Designing a nanobody against holo-[acyl-carrier-protein] synthase

The surface this nanobody covers is made mostly of beta strands and the loops between them, with a little helix at one side. It belongs to holo-[acyl-carrier-protein] synthase from a candidate division TM6 bacterium. Every structure and binding outcome here comes from computation, and none has been measured.

The target sequence is MQIKIGCDLVNIERFKKSLENGGNLFLEKIFSPEELKNRNKIESLAGLFAAKEATFKALDITTDNWLNIRILKQKSGKPYLILDSIDLNFEYSCDISISHDGIYALAFVTFLIRE

The starting nanobody is QVQLVESGGGLVQAGGSLRLSCAASGNISNILAMGWYRQTPGSQRELVATIPDMDNNEAGNTNYVDSVKGRFTISGDNAKNTVYLQMSSLKPEDTAVYYCNLLYTRPGYSGTYYYWGQGTQVTVSS

Predicted complex (target, then binder):
């Protein structure tokens, strides 16, 4: 049994400037339409970006997997992670937490992997 | 404590159709996503289709690999904790073992859990 963890801290102002500079091409590269639904605030998008970065770190996978990682919301509003097209032949559990305060957004991702 | 039961595989002529089903049972609070992957010998499992948040049932949430778009349709039945894959216009290159996949929550636990079925063989003859 193996534990993997990742975290990422995003400066919201810097993220906003990246979004303004990259426009829809930036959004479409990073986020799926489902992830953008009901997420229109910059701090929420920065948190989602942080969560994907945290996942890359936890799984030690390359950043060209942006759209292969989808972070959706349960009915409770709690986020959860779907790993599209990433072959994980093992069973796992995953938990994720996203927060923002002031000028920063933060995400933590944990995996518990069986064999 | 969790089981996935796949059915509906078999031998079919090219151009034919099959419908796979996968029923989940056991210690489950919520099903967050179900899907189908396929694997040929010597290759990694390939995503075929996923349907996240079966209670939401929005078409925009489904995801398909390009090679099956327009031919395969994933759907869910929340009342039966079951996902289906309707496969039409089958080609020999669709021959593979098809695995059901489950993302779910448990009573009394925080995270999400990721689980695989045993697989069902689909063989498409030319």
């Amino acid at each position: 049994m193996q534990i993997k963890i990742g975290c990422d801290l995003v400066n919201i102002e810097r993220f906003k400037k990246s979004l303004e500079n990259g426009g829809n091409l930036f959004l479409e590269k990073i986020f799926s339409p489902e992830e953008l639904k009901n997420r229109n605030k910059i701090e929420s998008l920065a948190g989602l970006f942080a969560a994907k970065e945290a996942t890359f770190k936890a799984l030690d996978i390359t950043t060209d997997n942006w759209l292969n990682i989808r972070i959706l919301k349960q009915k409770s509003g709690k986020p959860y992670l779907i790993l599209d097209s990433i072959d994980l032949n093992f069973e796992y559990s995953c938990d994720i937490s996203i927060s923002h305060d002031g000028i920063y957004a933060l995400a933590f991702v944990t995996f518990l992997i069986r064999e | 404590q969790v089981q996935l039961v796949e059915s509906g595989g078999g031998l079919v002529q090219a151009g034919g159709s099959l419908r796979l089903s996968c029923a989940a049972s056991g210690n489950i609070s919520n099903i967050l996503a179900m899907g189908w992957y396929r694997q040929t010998p010597g290759s990694q499992r390939e995503l075929v289709a996923t349907i996240p948040d079966m209670d939401n049932n929005e078409a925009g949430n489904t995801n398909y690999v390009d090679s099956v778009k327009g031919r395969f349709t994933i759907s869910g039945d929340n009342a039966k904790n079951t996902v289906y894959l309707q496969m039409s216009s089958l080609k020999p290159e669709d021959t593979a073992v098809y695995y059901c996949n489950l993302l779910y929550t448990r009573p009394g636990y925080s995270g999400t859990y990721y689980y695989w079925g045993q697989g069902t063989q689909v063989t498409v003859s030319s």

Residues are numbered sequentially along each chain, not by an antibody scheme. In the starting model, the binder's CDR3 loop runs along target residues Glu91 to Asp95, sharing backbone hydrogen bonds with Tyr92 and Cys94. CDR1 meets the target's Gln74 and Tyr80, CDR2 reaches its Leu72 and Ile82, and the framework adds further contacts. Each round mutates the baseline, meaning the best design so far.

We begin with Leu32Gln in CDR1 and Gly111Asn in CDR3, which together are predicted to disfavor binding. Gln32 stays against the target's Gln74 and Tyr80 and adds a backbone hydrogen bond to Tyr80, while Asn111 only grazes the target. Nearby, binder Thr112 loses a hydrogen bond to the backbone of target Cys94. That loss, or a polar amide replacing leucine beside an aromatic ring, may be the cost. The baseline stays.

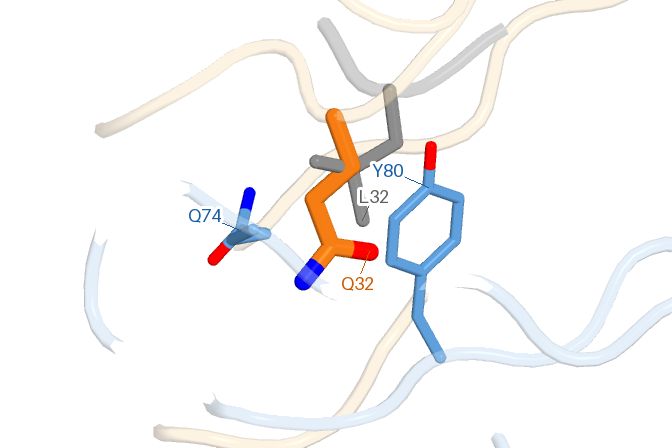
Leu32Gln beside target Gln74 and Tyr80, with the old side chain gray, the new one orange and target residues blue. In every panel, a dashed line is a polar contact in that particular model; the discussion ignores those that don't recur across predictions.

Next, the variant with Leu32Tyr and Ser110Glu shows a large loss in predicted affinity and is dropped. Leu32 had rested against the target's Gln74 and Tyr80, and Ser110, in CDR3, had hydrogen-bonded to its Asp95. The variant cannot be placed reliably, so we have no new contacts to read. Crowding by tyrosine and repulsion between glutamate and Asp95 are both plausible.

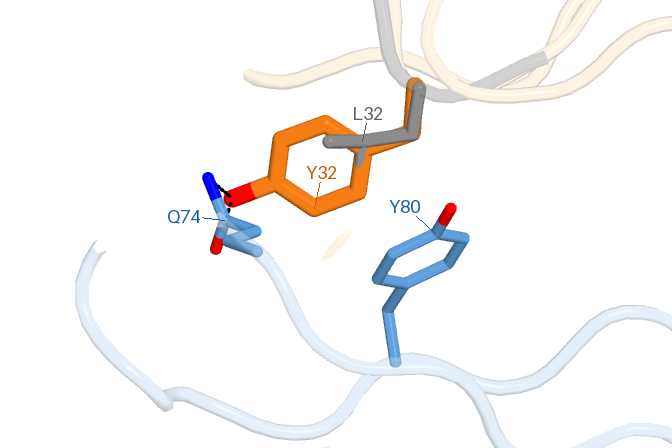
Leu32Tyr with target Gln74 and Tyr80.

With Tyr114Leu in CDR3, affinity is estimated to be higher than the baseline's. Leucine keeps both the backbone pairing and the side-chain contact with target Tyr92. Binder Trp116 gains contact with target Leu88 and a hydrogen bond to the Phe90 backbone, and binder Thr50 bonds to target Asp84. A smaller hydrophobic side chain may let its neighbors settle closer. This becomes the baseline.

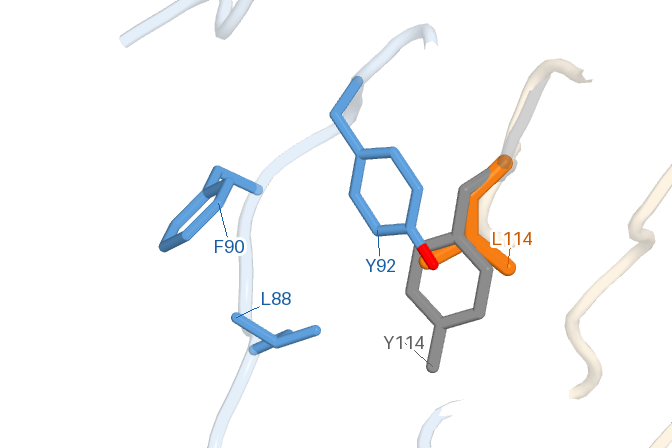
Tyr114Leu with target Leu88, Phe90 and Tyr92.

Pro52Ser in CDR2 and Tyr113Leu in CDR3 have a neutral predicted influence on binding. Position 52 trades nonpolar contact with the target's Leu72 and Ile82 for a hydrogen bond to its Glu34, and Leu113 lies against target Ser93 as tyrosine did. Gains and losses may cancel, and neither mutation is kept.

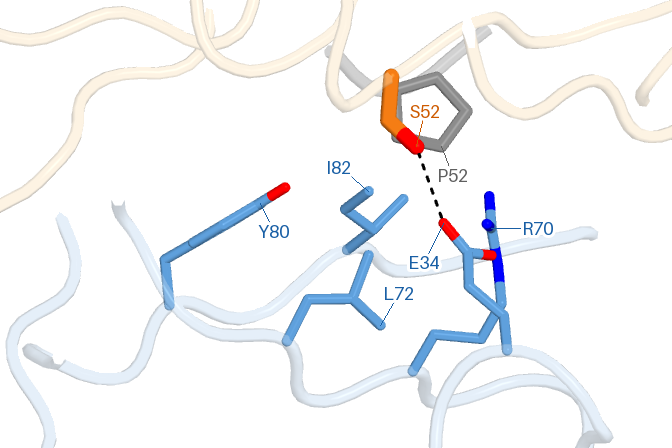
Pro52Ser with target Glu34, Arg70, Leu72, Tyr80 and Ile82.

The variant with Gly111Pro and Tyr115Ile, both in CDR3, gains predicted affinity. The contacts do not explain why: Pro111 only brushes the target, Ile115 meets target Glu91 as before, and binder Thr50 and Trp116 lose some interactions. Proline may stiffen the loop and isoleucine favors extended strands, but we cannot separate their effects. Both enter the baseline.

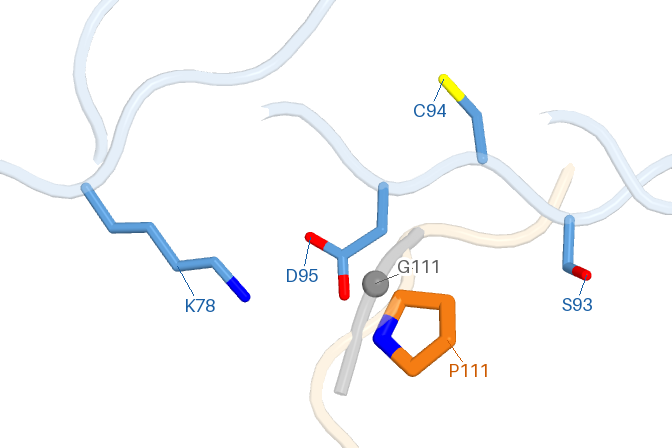
Gly111Pro with target Lys78, Ser93, Cys94 and Asp95.

For Leu32Val with Ser110Asp, estimated affinity is lower than the baseline's. The shorter valine retains target Tyr80 but no longer reaches Gln74. Ser110 had been hydrogen-bonding to the target's Lys78 and Asp95, and aspartate gives up those bonds while putting negative charge beside Asp95. Either change could hurt, and both are discarded.

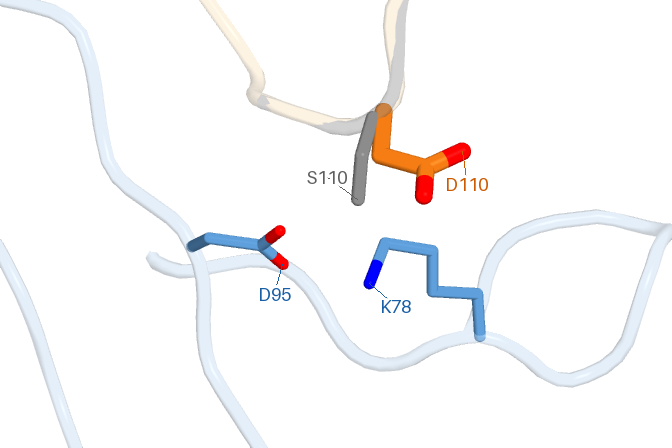
Ser110Asp with target Lys78 and Asp95.

Leu32Met with Thr112Leu is predicted to disfavor binding strongly. Methionine keeps leucine's contacts. In CDR3, Leu112 preserves the backbone pairing with target Cys94 and touches target Tyr80, but lacks the hydroxyl that also bonded to Cys94. A bulky nonpolar group may fit poorly here, though methionine could share the blame. The baseline is unchanged.

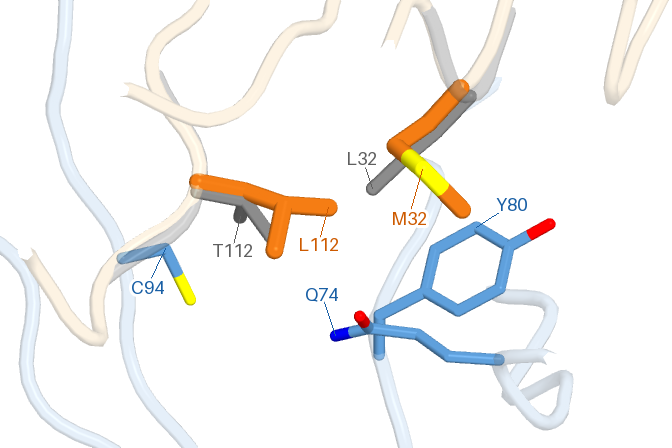
Thr112Leu and Leu32Met with target Gln74, Tyr80 and Cys94.

The variant with Thr112Asp and Leu114Met shows essentially no change in predicted affinity. Both backbone pairings survive, and methionine covers target Tyr92 as leucine did. Aspartate also gives up threonine's side-chain bond to target Cys94, so losing that bond is unlikely to explain the previous round by itself. Neither mutation is carried forward.

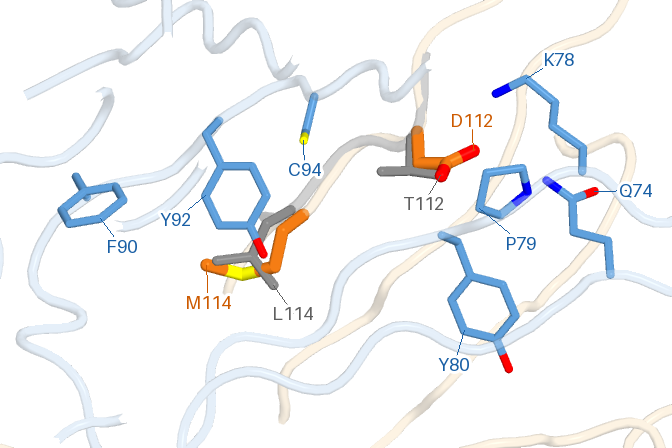
Thr112Asp and Leu114Met with target residues including Tyr80, Tyr92 and Cys94.

With Leu32Ile and Ser110Leu, affinity is estimated to be far below the baseline's. Isoleucine still meets the target's Gln74 and Tyr80, but Leu110 loses serine's hydrogen bonds and makes only faint contact with target Lys78 and Asp95. Leaving these charges without a polar partner is a plausible cost. Binder Glu58 also loses its salt bridge to target Lys37. We discard the pair.

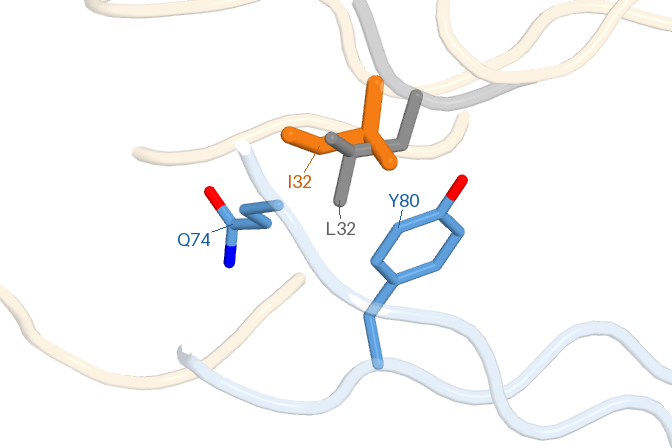
Leu32Ile with target Gln74 and Tyr80.

Asp55Ser in CDR2, together with Tyr113Asp, is predicted to leave binding about the same. Position 55 hardly reaches target Lys75 before or after, and Asp113 replaces ring contact with a hydrogen bond to target Ser93. The Glu58 salt bridge disappears again, so it seems dispensable. The baseline stays.

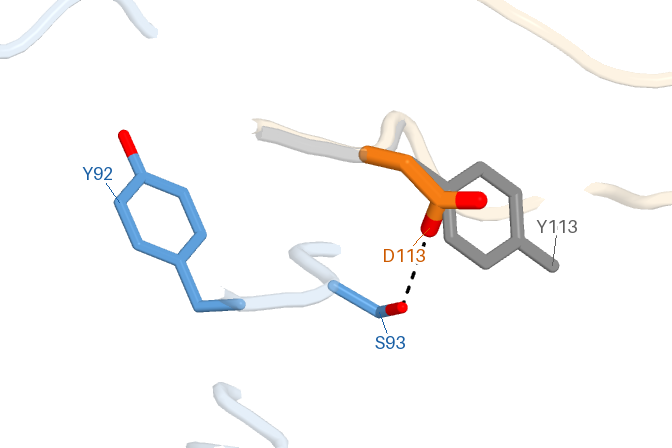
Tyr113Asp with target Tyr92 and Ser93.

Tyr113Phe alone brings no appreciable change in predicted affinity and is not kept. The ring still rests on target Ser93, which suggests that tyrosine's hydroxyl contributes little.

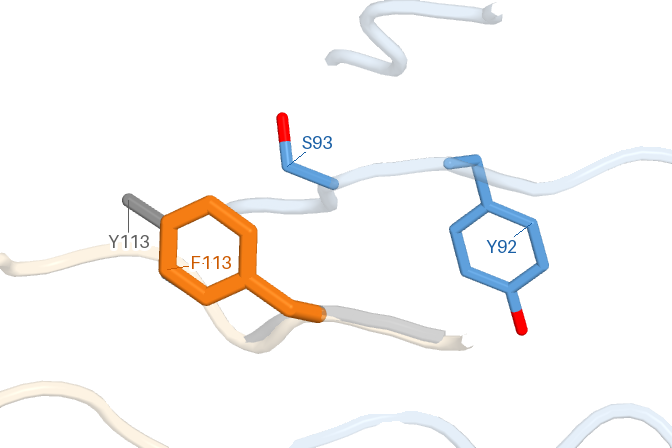
Tyr113Phe with target Tyr92 and Ser93.

The Ser110Arg variant's affinity is estimated to be close to the baseline's. In place of serine's hydrogen bonds, arginine forms a salt bridge with target Asp95 and bonds to the backbone of target Ile96, but it also brings positive charge near target Lys78. Attraction and repulsion may offset each other. Serine stays.

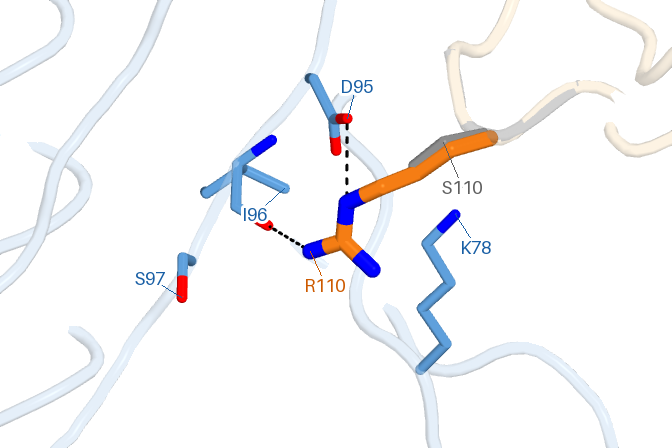
Ser110Arg with target Lys78, Asp95, Ile96 and Ser97.

Leu32Gly is predicted to disfavor binding strongly and is dropped. Without a side chain, position 32 loses target Gln74 and scarcely reaches Tyr80. Because this mutation comes alone, it shows that leucine matters in the model, probably by covering that patch, although glycine may also loosen the loop.

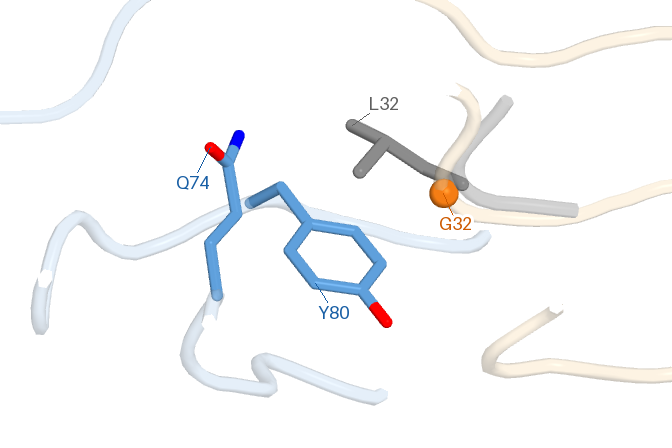
Leu32Gly with target Gln74 and Tyr80.

The variant with Pro52Trp and Tyr113Ile shows a gain in predicted affinity. Proline was by now only skimming the target's Arg70, Leu72 and Ile82, whereas tryptophan lies against all of them and Glu34. Ile113 touches the target only lightly, while binder Tyr109 and Pro111 close in on target Ser93. The broad indole ring is the likelier source of the gain, though it is not tested alone. Both mutations join the baseline.

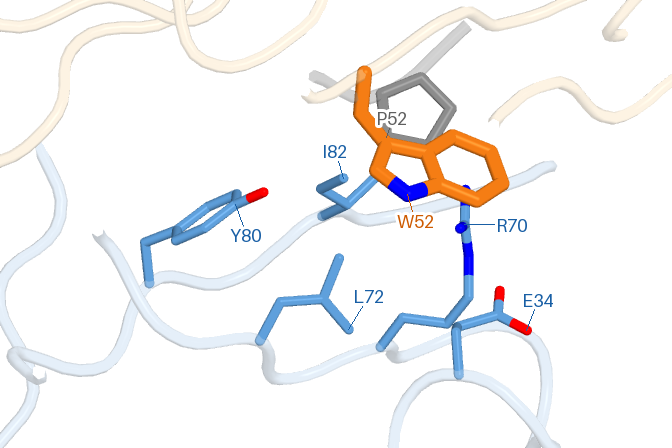
Pro52Trp with target Glu34, Arg70, Leu72, Tyr80 and Ile82.

For Pro111Arg with Leu114Val, estimated affinity is far lower than the baseline's. Arginine adds hydrogen bonds to the target's Ser93 and Thr110, and valine keeps leucine's contacts with target Tyr92. However, binder Tyr109 leaves Ser93, and binder Gln44 loses its bond to target Asp87. Losing proline's rigidity or shortening position 114 may outweigh the new bonds. Neither mutation is kept.

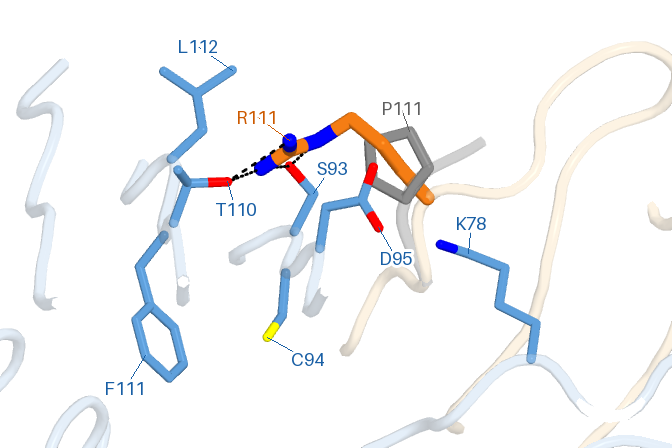
Pro111Arg with target residues including Ser93, Cys94, Asp95 and Thr110.

The best design therefore carries Pro52Trp, Gly111Pro, Tyr113Ile, Tyr114Leu and Tyr115Ile. It is predicted to bind far better than the start, with a confidently modelled interface.

Its sequence is QVQLVESGGGLVQAGGSLRLSCAASGNISNILAMGWYRQTPGSQRELVATIWDMDNNEAGNTNYVDSVKGRFTISGDNAKNTVYLQMSSLKPEDTAVYYCNLLYTRPGYSPTILIWGQGTQVTVSS

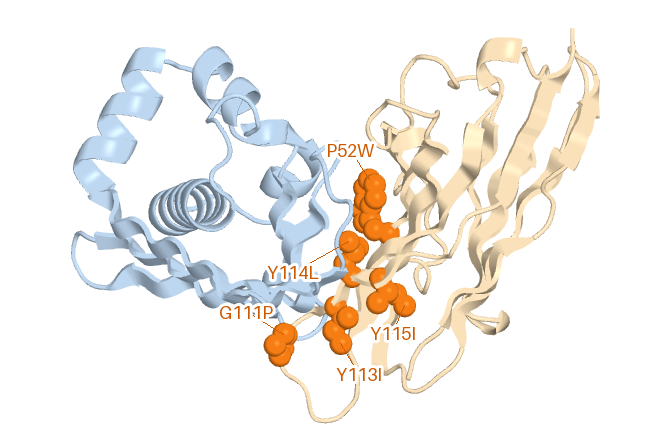
The final complex, with the target pale blue, the binder pale orange and the mutated side chains as orange spheres.

The predictions favor a binder whose CDR3 pairs with the target backbone at Tyr92 and Cys94, supported by framework Trp116. At binder position 114 they prefer leucine to tyrosine, and methionine appears tolerated. They favor leucine at 32, against target Gln74 and Tyr80, and a polar partner for target Asp95 at 110, either serine or arginine. Tryptophan at 52, over target Leu72 and Ile82, proline at 111 and isoleucine at 115 all belong to favored pairs, while position 113 accepts varied chemistry. The clearest thing to avoid is glycine at 32. With less certainty, since they appear only in pairs, the predictions also argue against other replacements at 32, acidic residues or leucine at 110, leucine at 112, and arginine at 111 combined with valine at 114.